# Side-chain swaps in a minibinder against an ASCH domain-containing protein

The target is an ASCH domain-containing protein from Alphaproteobacteria.

Target sequence: MVAYSFAPMFAEAVASLAKRQTVRAFRKRHARPGEALQLYTSMRTRSCRKLLAVDPVCVDLRHILIAHGALQPLFISIEGRDLDRDEIEAFAIADGFGGGAEPDGLAADRMADFWLRHHGAESFGGVVIRWEPRA

Starting binder: MENTLEVKVYLTSKKIVPPFRPEDFEGVLVFTYPLKDPNDKDEQFKYYDKAKEEAKEEAKKLGLKPAPTPPTVIIN

Computed backbone of the complex, before any changes:
């Protein structure tokens, strides 16, 4: 069983199951398919709370590379396959950057801005973890 | 006078991860396209996408693949 913490901005999307994936840096242990996930906001603080009453199950773990370019602000490669711009937009929406019913601009641009702010301009290597609710 | 879009696609034969080093790359393909308007993003994306697809085909002939990095873009 593996726990992941989310910034407050993602809490509602995770709790509603609109966001069912997360991108994380490499580390010793990530969830594997079949394992239950514990999803929190503000872990290691007084504001820590669990986002889902029933722990969801990991269904996918893949290597991901994220980079930034002048013409393509968000560049994504998953298991060595580069995503096209439509796939990148869908990925960004699934990662919680969709912006509601009538979003302003592209989710990919919002995700690129977030990524640059939190990880810097350097290429990022890690994993994307996906989950589904228990039946 | 002709403006151009230059797209550089770096190549590798290995599985590489950030941070990248110069030795991770084993070649580069350069594609050059004439631009009618250097500020037209749709025209730039059209050629950018074309370069990426052509790079896959050309890299295969060399026993290589495009590196997992965004192509470098230069407008001249």
């Amino acid at each position: 069983m593996v726990a992941y913490s989310f910034a407050p901005m993602f809490a509602e999307a995770v709790a509603s199951l609109a966001k069912r994936q997360t991108v994380r840096a490499f580390r010793k242990r990530h969830a594997r398919p079949g394992e239950a996930l514990q999803l929190y906001t503000s872990m290691r603080t007084r504001s820590c709370r669990k986002l889902l009453a029933v722990d969801p199950v990991c269904v996918d773990l893949r290597h991901i590379l994220i980079a930034h370019g002048a013409l393509q602000p968000l560049f994504i490669s998953i298991e060595g396959r580069d995503l096209d711009r439509d796939e990148i937009e869908a990925f960004a929406i699934a990662d919680g950057f969709g912006g509601g019913a009538e979003p302003d601009g592209l989710a990919a641009d919002r995700m690129a801005d977030f990524w640059l702010r939190h990880h810097g301009a350097e290429s990022f290597g890690g994993v994307v973890i996906r989950w589904e609710p228990r039946a | 006078m002709e403006n151009t879009l230059e797209v550089k696609v770096y190549l590798t034969s290995k599985k590489i991860v950030p941070p990248f080093r110069p030795e991770d790359f084993e070649g580069v393909l350069v594609f050059t396209y004439p631009l009618k308007d250097p500020n037209d993003k749709d025209e730039q994306f059209k050629y950018y996408d074309k370069a990426k697809e052509e790079a896959k085909e050309e890299a295969k002939k060399l026993g290589l693949k495009p590196a997992p990095t965004p192509p470098t873009v230069i407008i001249n």

All structures and binding effects described here are predicted by computation, not measured.

1. Problem: In the starting binder, Val17 has no steady partner, Gln44 rests against target Leu71, and Asp49 forms a salt bridge with target Arg85. What do Val17→Phe, Gln44→Leu and Asp49→Trp do together? Solution: They are predicted to improve binding, and this mutant becomes the incumbent, the design on which further swaps are made. Phe17 meets target Phe26 and His63, Leu44 keeps target Leu71, and Trp49 lies against target Gln72, Asp84 and Arg85. Binder Lys52 gains a salt bridge to target Asp82, while binder Pro18 and Phe20 lose some contact. The new rings probably bury more surface, though no swap can be credited alone.

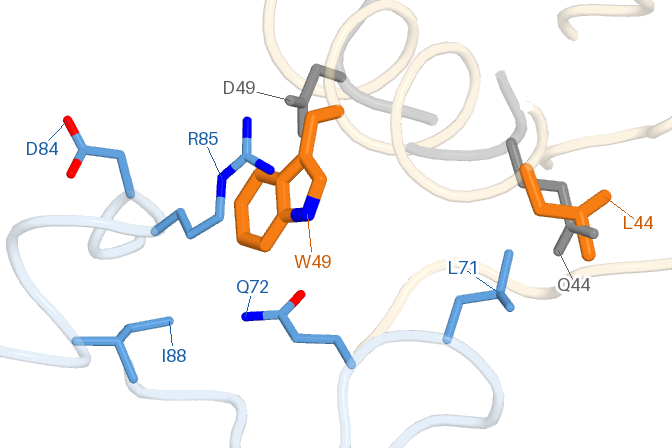
Asp49→Trp and Gln44→Leu near target Leu71, Gln72 and Arg85, with old side chains gray, new ones orange and target residues blue. In every panel, a dashed line is a polar contact in that particular model; the text goes by what most predictions agree on, which may be fewer bonds.

2. Problem: Binder Pro68, in a loop, touches target Leu65. How does Pro68→Phe fare? Solution: It is predicted to impair binding severely, leaving no reliable bound arrangement. Proline's compact, rigid ring may be needed to shape this loop.

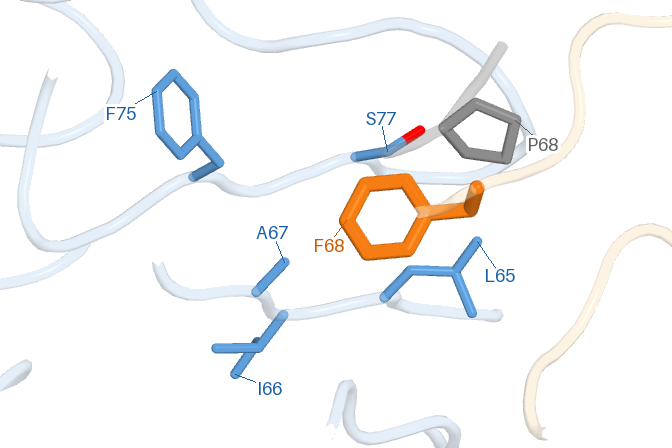
Pro68→Phe beside target Leu65, Ala67 and Phe75.

3. Problem: Binder Leu5 grazes target Leu71, Lys15 bonds with target His63 and Glu79, and Pro70 nestles against target Ala67, Gly69 and Phe75. What follows from Leu5→Met, Lys15→Arg and Pro70→Ser? Solution: The trio is predicted to impair binding greatly, and the mutant cannot be placed with confidence. Losing proline's nonpolar fit is one possible cause.

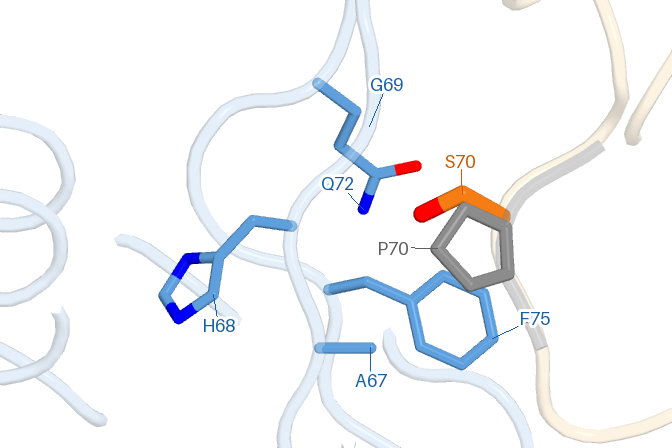
Pro70→Ser, overlaid on the incumbent's pose, near target Ala67, Gly69 and Phe75.

4. Problem: On the binder's first helix, Trp49 covers target Gln72, Asp84 and Arg85. What does Trp49→Glu do? Solution: This swap is predicted to impair binding sharply. No trustworthy complex emerges. Glutamate could pair with target Arg85, as the original aspartate does, but tryptophan's broad surface seems to be worth more.

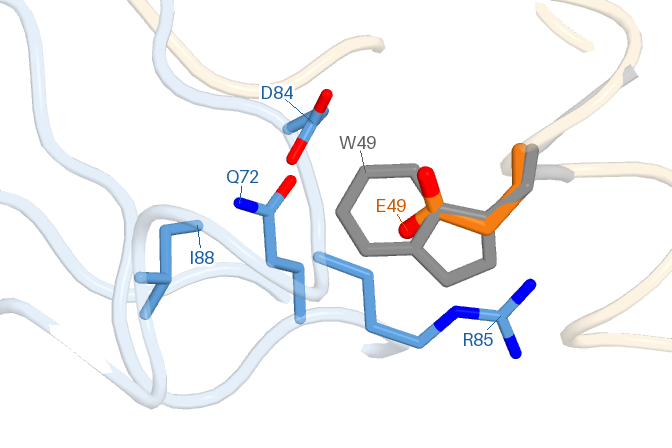
Trp49→Glu, overlaid on the incumbent's pose, near target Gln72, Asp84 and Arg85.

5. Problem: The binder's loop residue Lys15 hydrogen-bonds to target His63 and pairs with target Glu79. What about Lys15→Arg alone? Solution: Predicted binding is essentially unchanged, so the incumbent keeps lysine. Arginine loses the hydrogen bond but leans on target Glu79 and retains the salt bridge, suggesting that either positive side chain serves. Suspicion in mutant 3 therefore shifts to its other swaps.

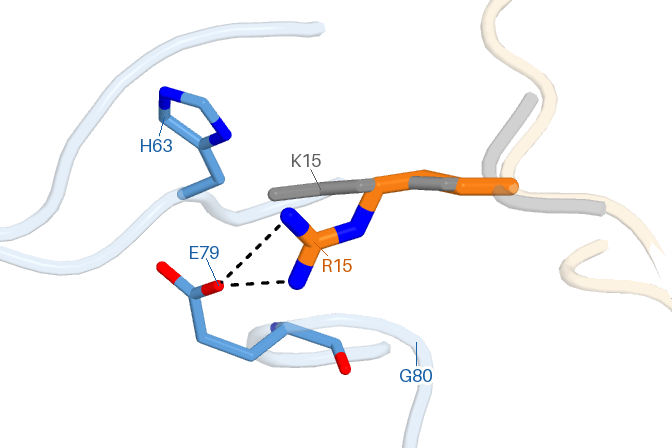
Lys15→Arg with target His63, Glu79 and Gly80.

6. Problem: Binder Phe17 touches target Phe26 and His63, Trp49 covers target Gln72, Asp84 and Arg85, and Lys52 bonds with target Gln72 and Asp82. How do Phe17→Tyr, Trp49→Lys and Lys52→Ile fare? Solution: Together they are predicted to impair binding heavily, with no dependable contacts to read. Lys49 may be repelled by target Arg85, and isoleucine cannot make the polar bonds of Lys52.

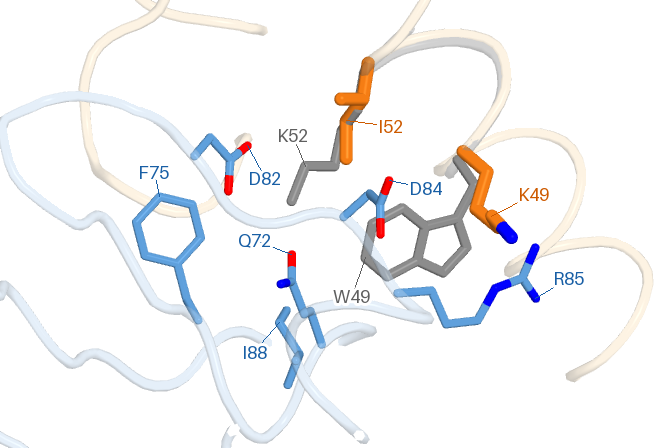
Trp49→Lys and Lys52→Ile, overlaid on the incumbent's pose, near target Gln72, Asp82 and Arg85.

7. Problem: Binder Phe45 and Tyr48 both touch target Leu71, Tyr48 also hydrogen-bonds to target Gln72, and Phe17 meets target Phe26 and His63. What comes of Phe17→Ile, Phe45→Tyr and Tyr48→Phe? Solution: The mutant is predicted to impair binding. Tyr45 and Phe48 preserve the packing, but the hydrogen bond disappears with the hydroxyl at 48, and Ile17 finds no steady partner. Either loss could be responsible.

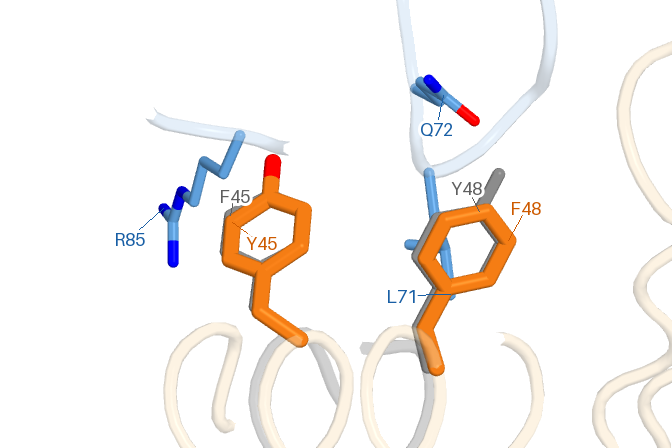
Tyr48→Phe and Phe45→Tyr with target Leu71, Gln72 and Arg85.

8. Problem: Binder Phe20 brushes target Ser123, Pro68 meets target Leu65, and Val73, on a strand, meets target Leu71. What happens with Phe20→Leu, Pro68→Gly and Val73→Asn? Solution: These swaps are predicted to impair binding greatly, and the binder's placement becomes uncertain. Glycine may loosen the loop, while asparagine puts a polar group against leucine.

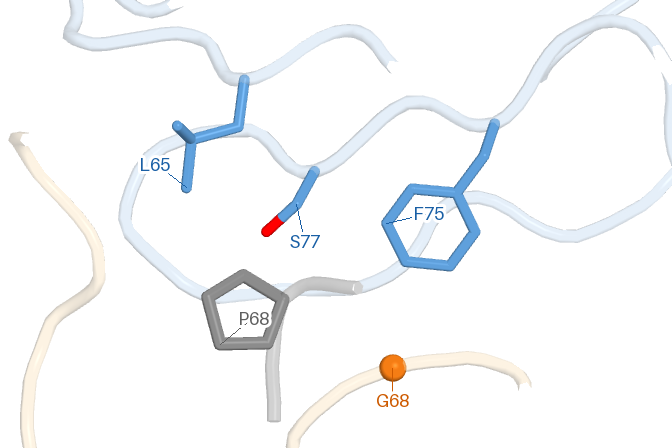
Pro68→Gly, overlaid on the incumbent's pose, near target Leu65, Phe75 and Ser77.

9. Problem: Binder Trp49 and Lys52 between them engage target Gln72, Asp82, Asp84 and Arg85, while Thr69 skims target Phe75. What do Trp49→Glu, Lys52→Ile and Thr69→Pro give? Solution: The set is predicted to impair binding severely and yields no convincing complex. Trp49→Glu suffices for that in mutant 4, so we learn little about its companions.

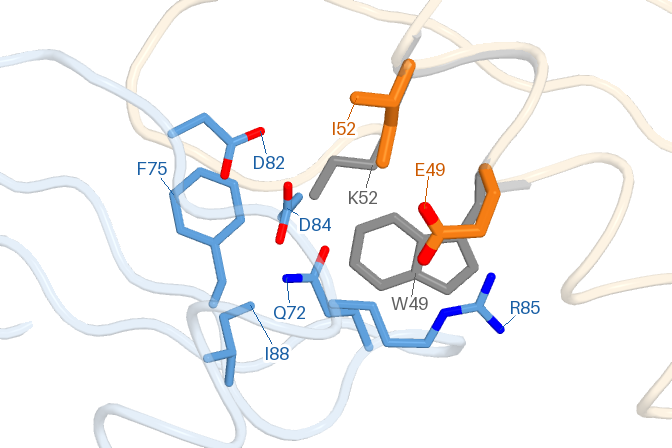
Trp49→Glu and Lys52→Ile, overlaid on the incumbent's pose, near target Gln72, Asp82 and Asp84.

10. Problem: Binder Phe17 sits against target Phe26 and His63, Leu44 against target Leu71, and Pro68 against target Leu65. How do Phe17→Tyr, Leu44→Phe and Pro68→Tyr compare? Solution: They are predicted to impair binding strongly, leaving the contacts unresolved. Each adds bulk, and the result echoes mutant 2, where an aromatic ring also replaces Pro68.

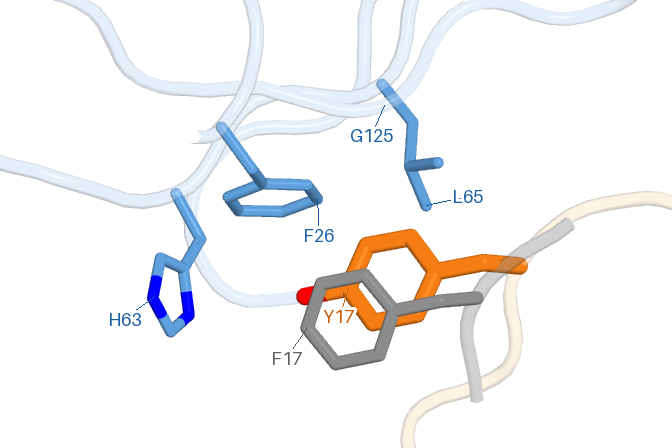
Phe17→Tyr, overlaid on the incumbent's pose, near target Phe26, His63 and Leu65.

11. Problem: Phe17→Val restores the starting residue in the binder loop touching target Phe26 and His63. What is the effect? Solution: The reversal is predicted to impair binding greatly. No reliable pose remains, and valine is probably too short to reach those target rings. This isolates the value of Phe17 in the incumbent, although the contacts do not explain why the starting binder can dock with valine.

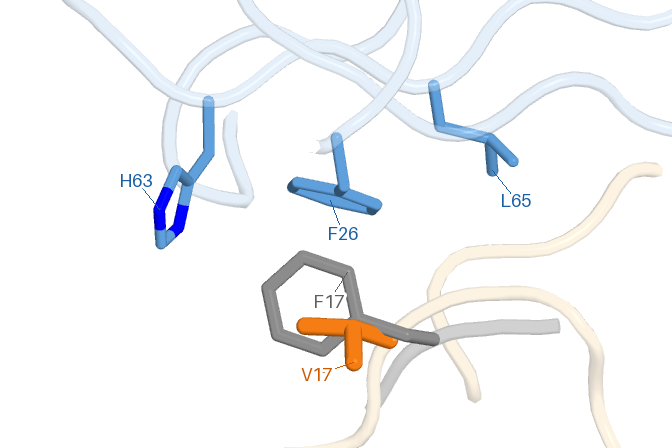
Phe17→Val with target Phe26, His63 and Leu65.

12. Problem: Phe45, on the binder's first helix, presses against target Leu71. What does Phe45→Leu do? Solution: It is predicted to improve binding, and the mutant becomes the incumbent. Leu45 touches the same partner, so the contacts alone do not explain the gain. Leucine may fit more comfortably or favor the helix.

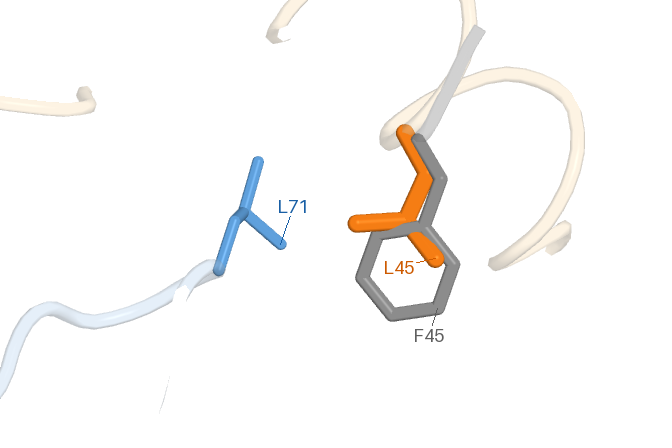
Phe45→Leu beside target Leu71.

13. Problem: The binder's loop residue Phe20 now rests on target Leu65. What follows from Phe20→Thr? Solution: The swap is predicted to impair binding. Thr20 only grazes that leucine. Binder Lys15 loses its salt bridge to target Glu79, Phe17 loses target Phe26, and Pro18 trades target Ser123 for Phe124. The large ring may position the whole loop.

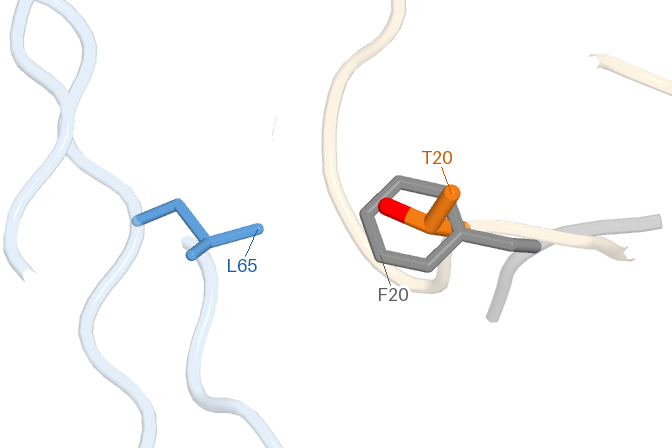
Phe20→Thr beside target Leu65.

14. Problem: Binder Pro18 touches target Leu65, Ser123 and Gly125, Lys52 bonds with target Gln72 and Asp82, and Val73 meets target Leu71. What about Pro18→Ile, Lys52→Gln and Val73→Asn? Solution: This combination is predicted to impair binding sharply, with no credible docking. Lost loop rigidity, charge or nonpolar packing could each contribute.

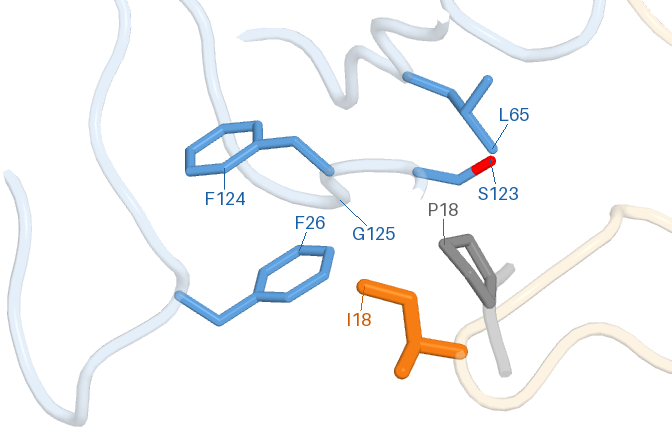
Pro18→Ile, overlaid on the incumbent's pose, near target Leu65, Ser123 and Gly125.

15. Problem: The binder's helical Leu44 contacts target Leu71. How does Leu44→Phe fare alone? Solution: Phenylalanine is predicted to impair binding severely, and its contacts cannot be assigned. Since glutamine and leucine both fit here, the wider, stiffer ring may crowd the target loop.

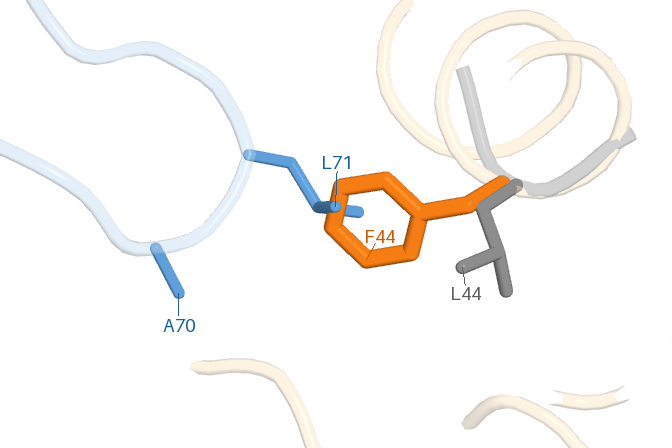
Leu44→Phe, overlaid on the incumbent's pose, near target Ala70 and Leu71.

16. Problem: Leu5, on the binder's first strand, lightly brushes target Leu71. What does Leu5→Tyr do? Solution: It is predicted to impair binding greatly, leaving no well-defined complex. A bulky ring with a hydroxyl may disturb the binder's own packing around target Leu71.

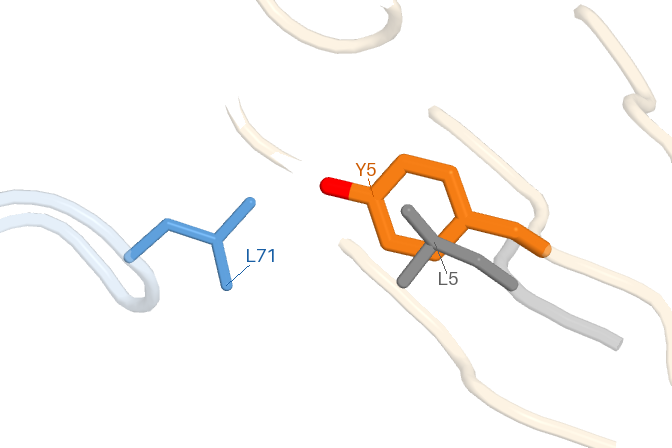
Leu5→Tyr beside target Leu71.

17. Problem: Binder Thr69, between two loop prolines, skims target Phe75. What comes of Thr69→Met? Solution: Methionine is predicted to improve binding and joins the incumbent. It too only skims that ring, so the contacts offer no clear explanation. A flexible nonpolar chain may simply suit the neighborhood.

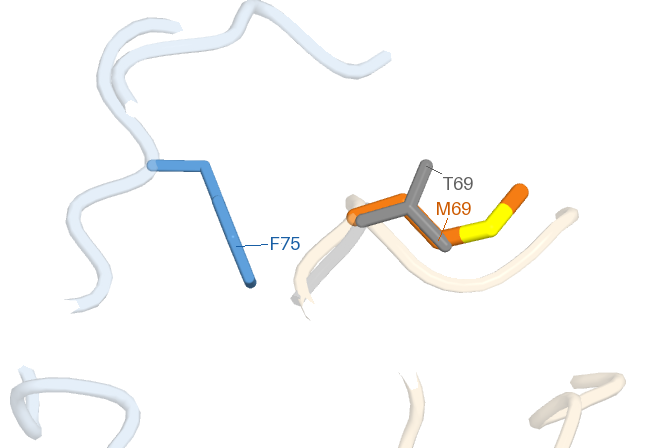
Thr69→Met beside target Phe75.

18. Problem: Binder Phe20 grazes target Leu65, Leu44 and Tyr48 touch target Leu71, and Tyr48 hydrogen-bonds to target Gln72. What do Phe20→Asn, Leu44→Phe and Tyr48→Asp give? Solution: The mutant is predicted to impair binding heavily and cannot be reliably positioned. Leu44→Phe is costly alone, and aspartate probably adds a poorly tolerated charge beside target Leu71.

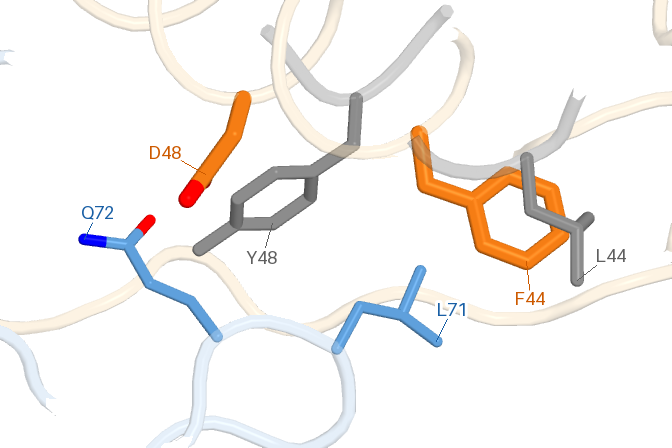
Tyr48→Asp and Leu44→Phe with target Leu71 and Gln72.

The best design overall is mutant 17, carrying Val17→Phe, Gln44→Leu, Phe45→Leu, Asp49→Trp and Thr69→Met. Together these swaps are predicted to improve binding greatly over the start, with a confidently modelled interface.

Final binder: MENTLEVKVYLTSKKIFPPFRPEDFEGVLVFTYPLKDPNDKDELLKYYWKAKEEAKEEAKKLGLKPAPMPPTVIIN

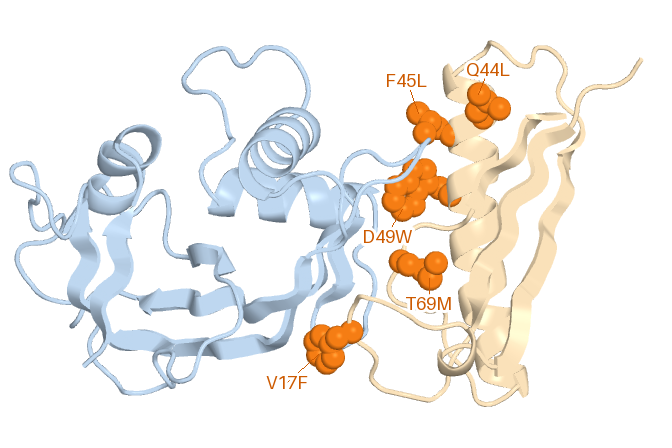
The final complex, with the target pale blue, the binder pale orange and side chains that differ from the start as orange spheres.

What does this target want from a binder? The predictions favor a nonpolar collar around target Leu71, made of binder Leu5, Leu44, Leu45, Tyr48 and Val73. They favor aromatic rings elsewhere: Phe17 against target Phe26 and His63, and Trp49 across target Gln72, Asp84 and Arg85. Binder Pro18 and Pro68 cover target Leu65, while Pro70 fits against target Ala67, Gly69 and Phe75. At the edges, binder Phe20 and Met69 are each preferred to threonine. Polar support comes from Tyr48 and Lys52 hydrogen-bonding to target Gln72, and from lysine or arginine at binder position 15 pairing with target Glu79.

In the binder, the predictions disfavor aromatic bulk at 5, 44 and 68, small side chains at 17 and 20, and giving up Trp49 for a charge. Polar replacements at 70 and 73 also look risky, though they appear only alongside other swaps.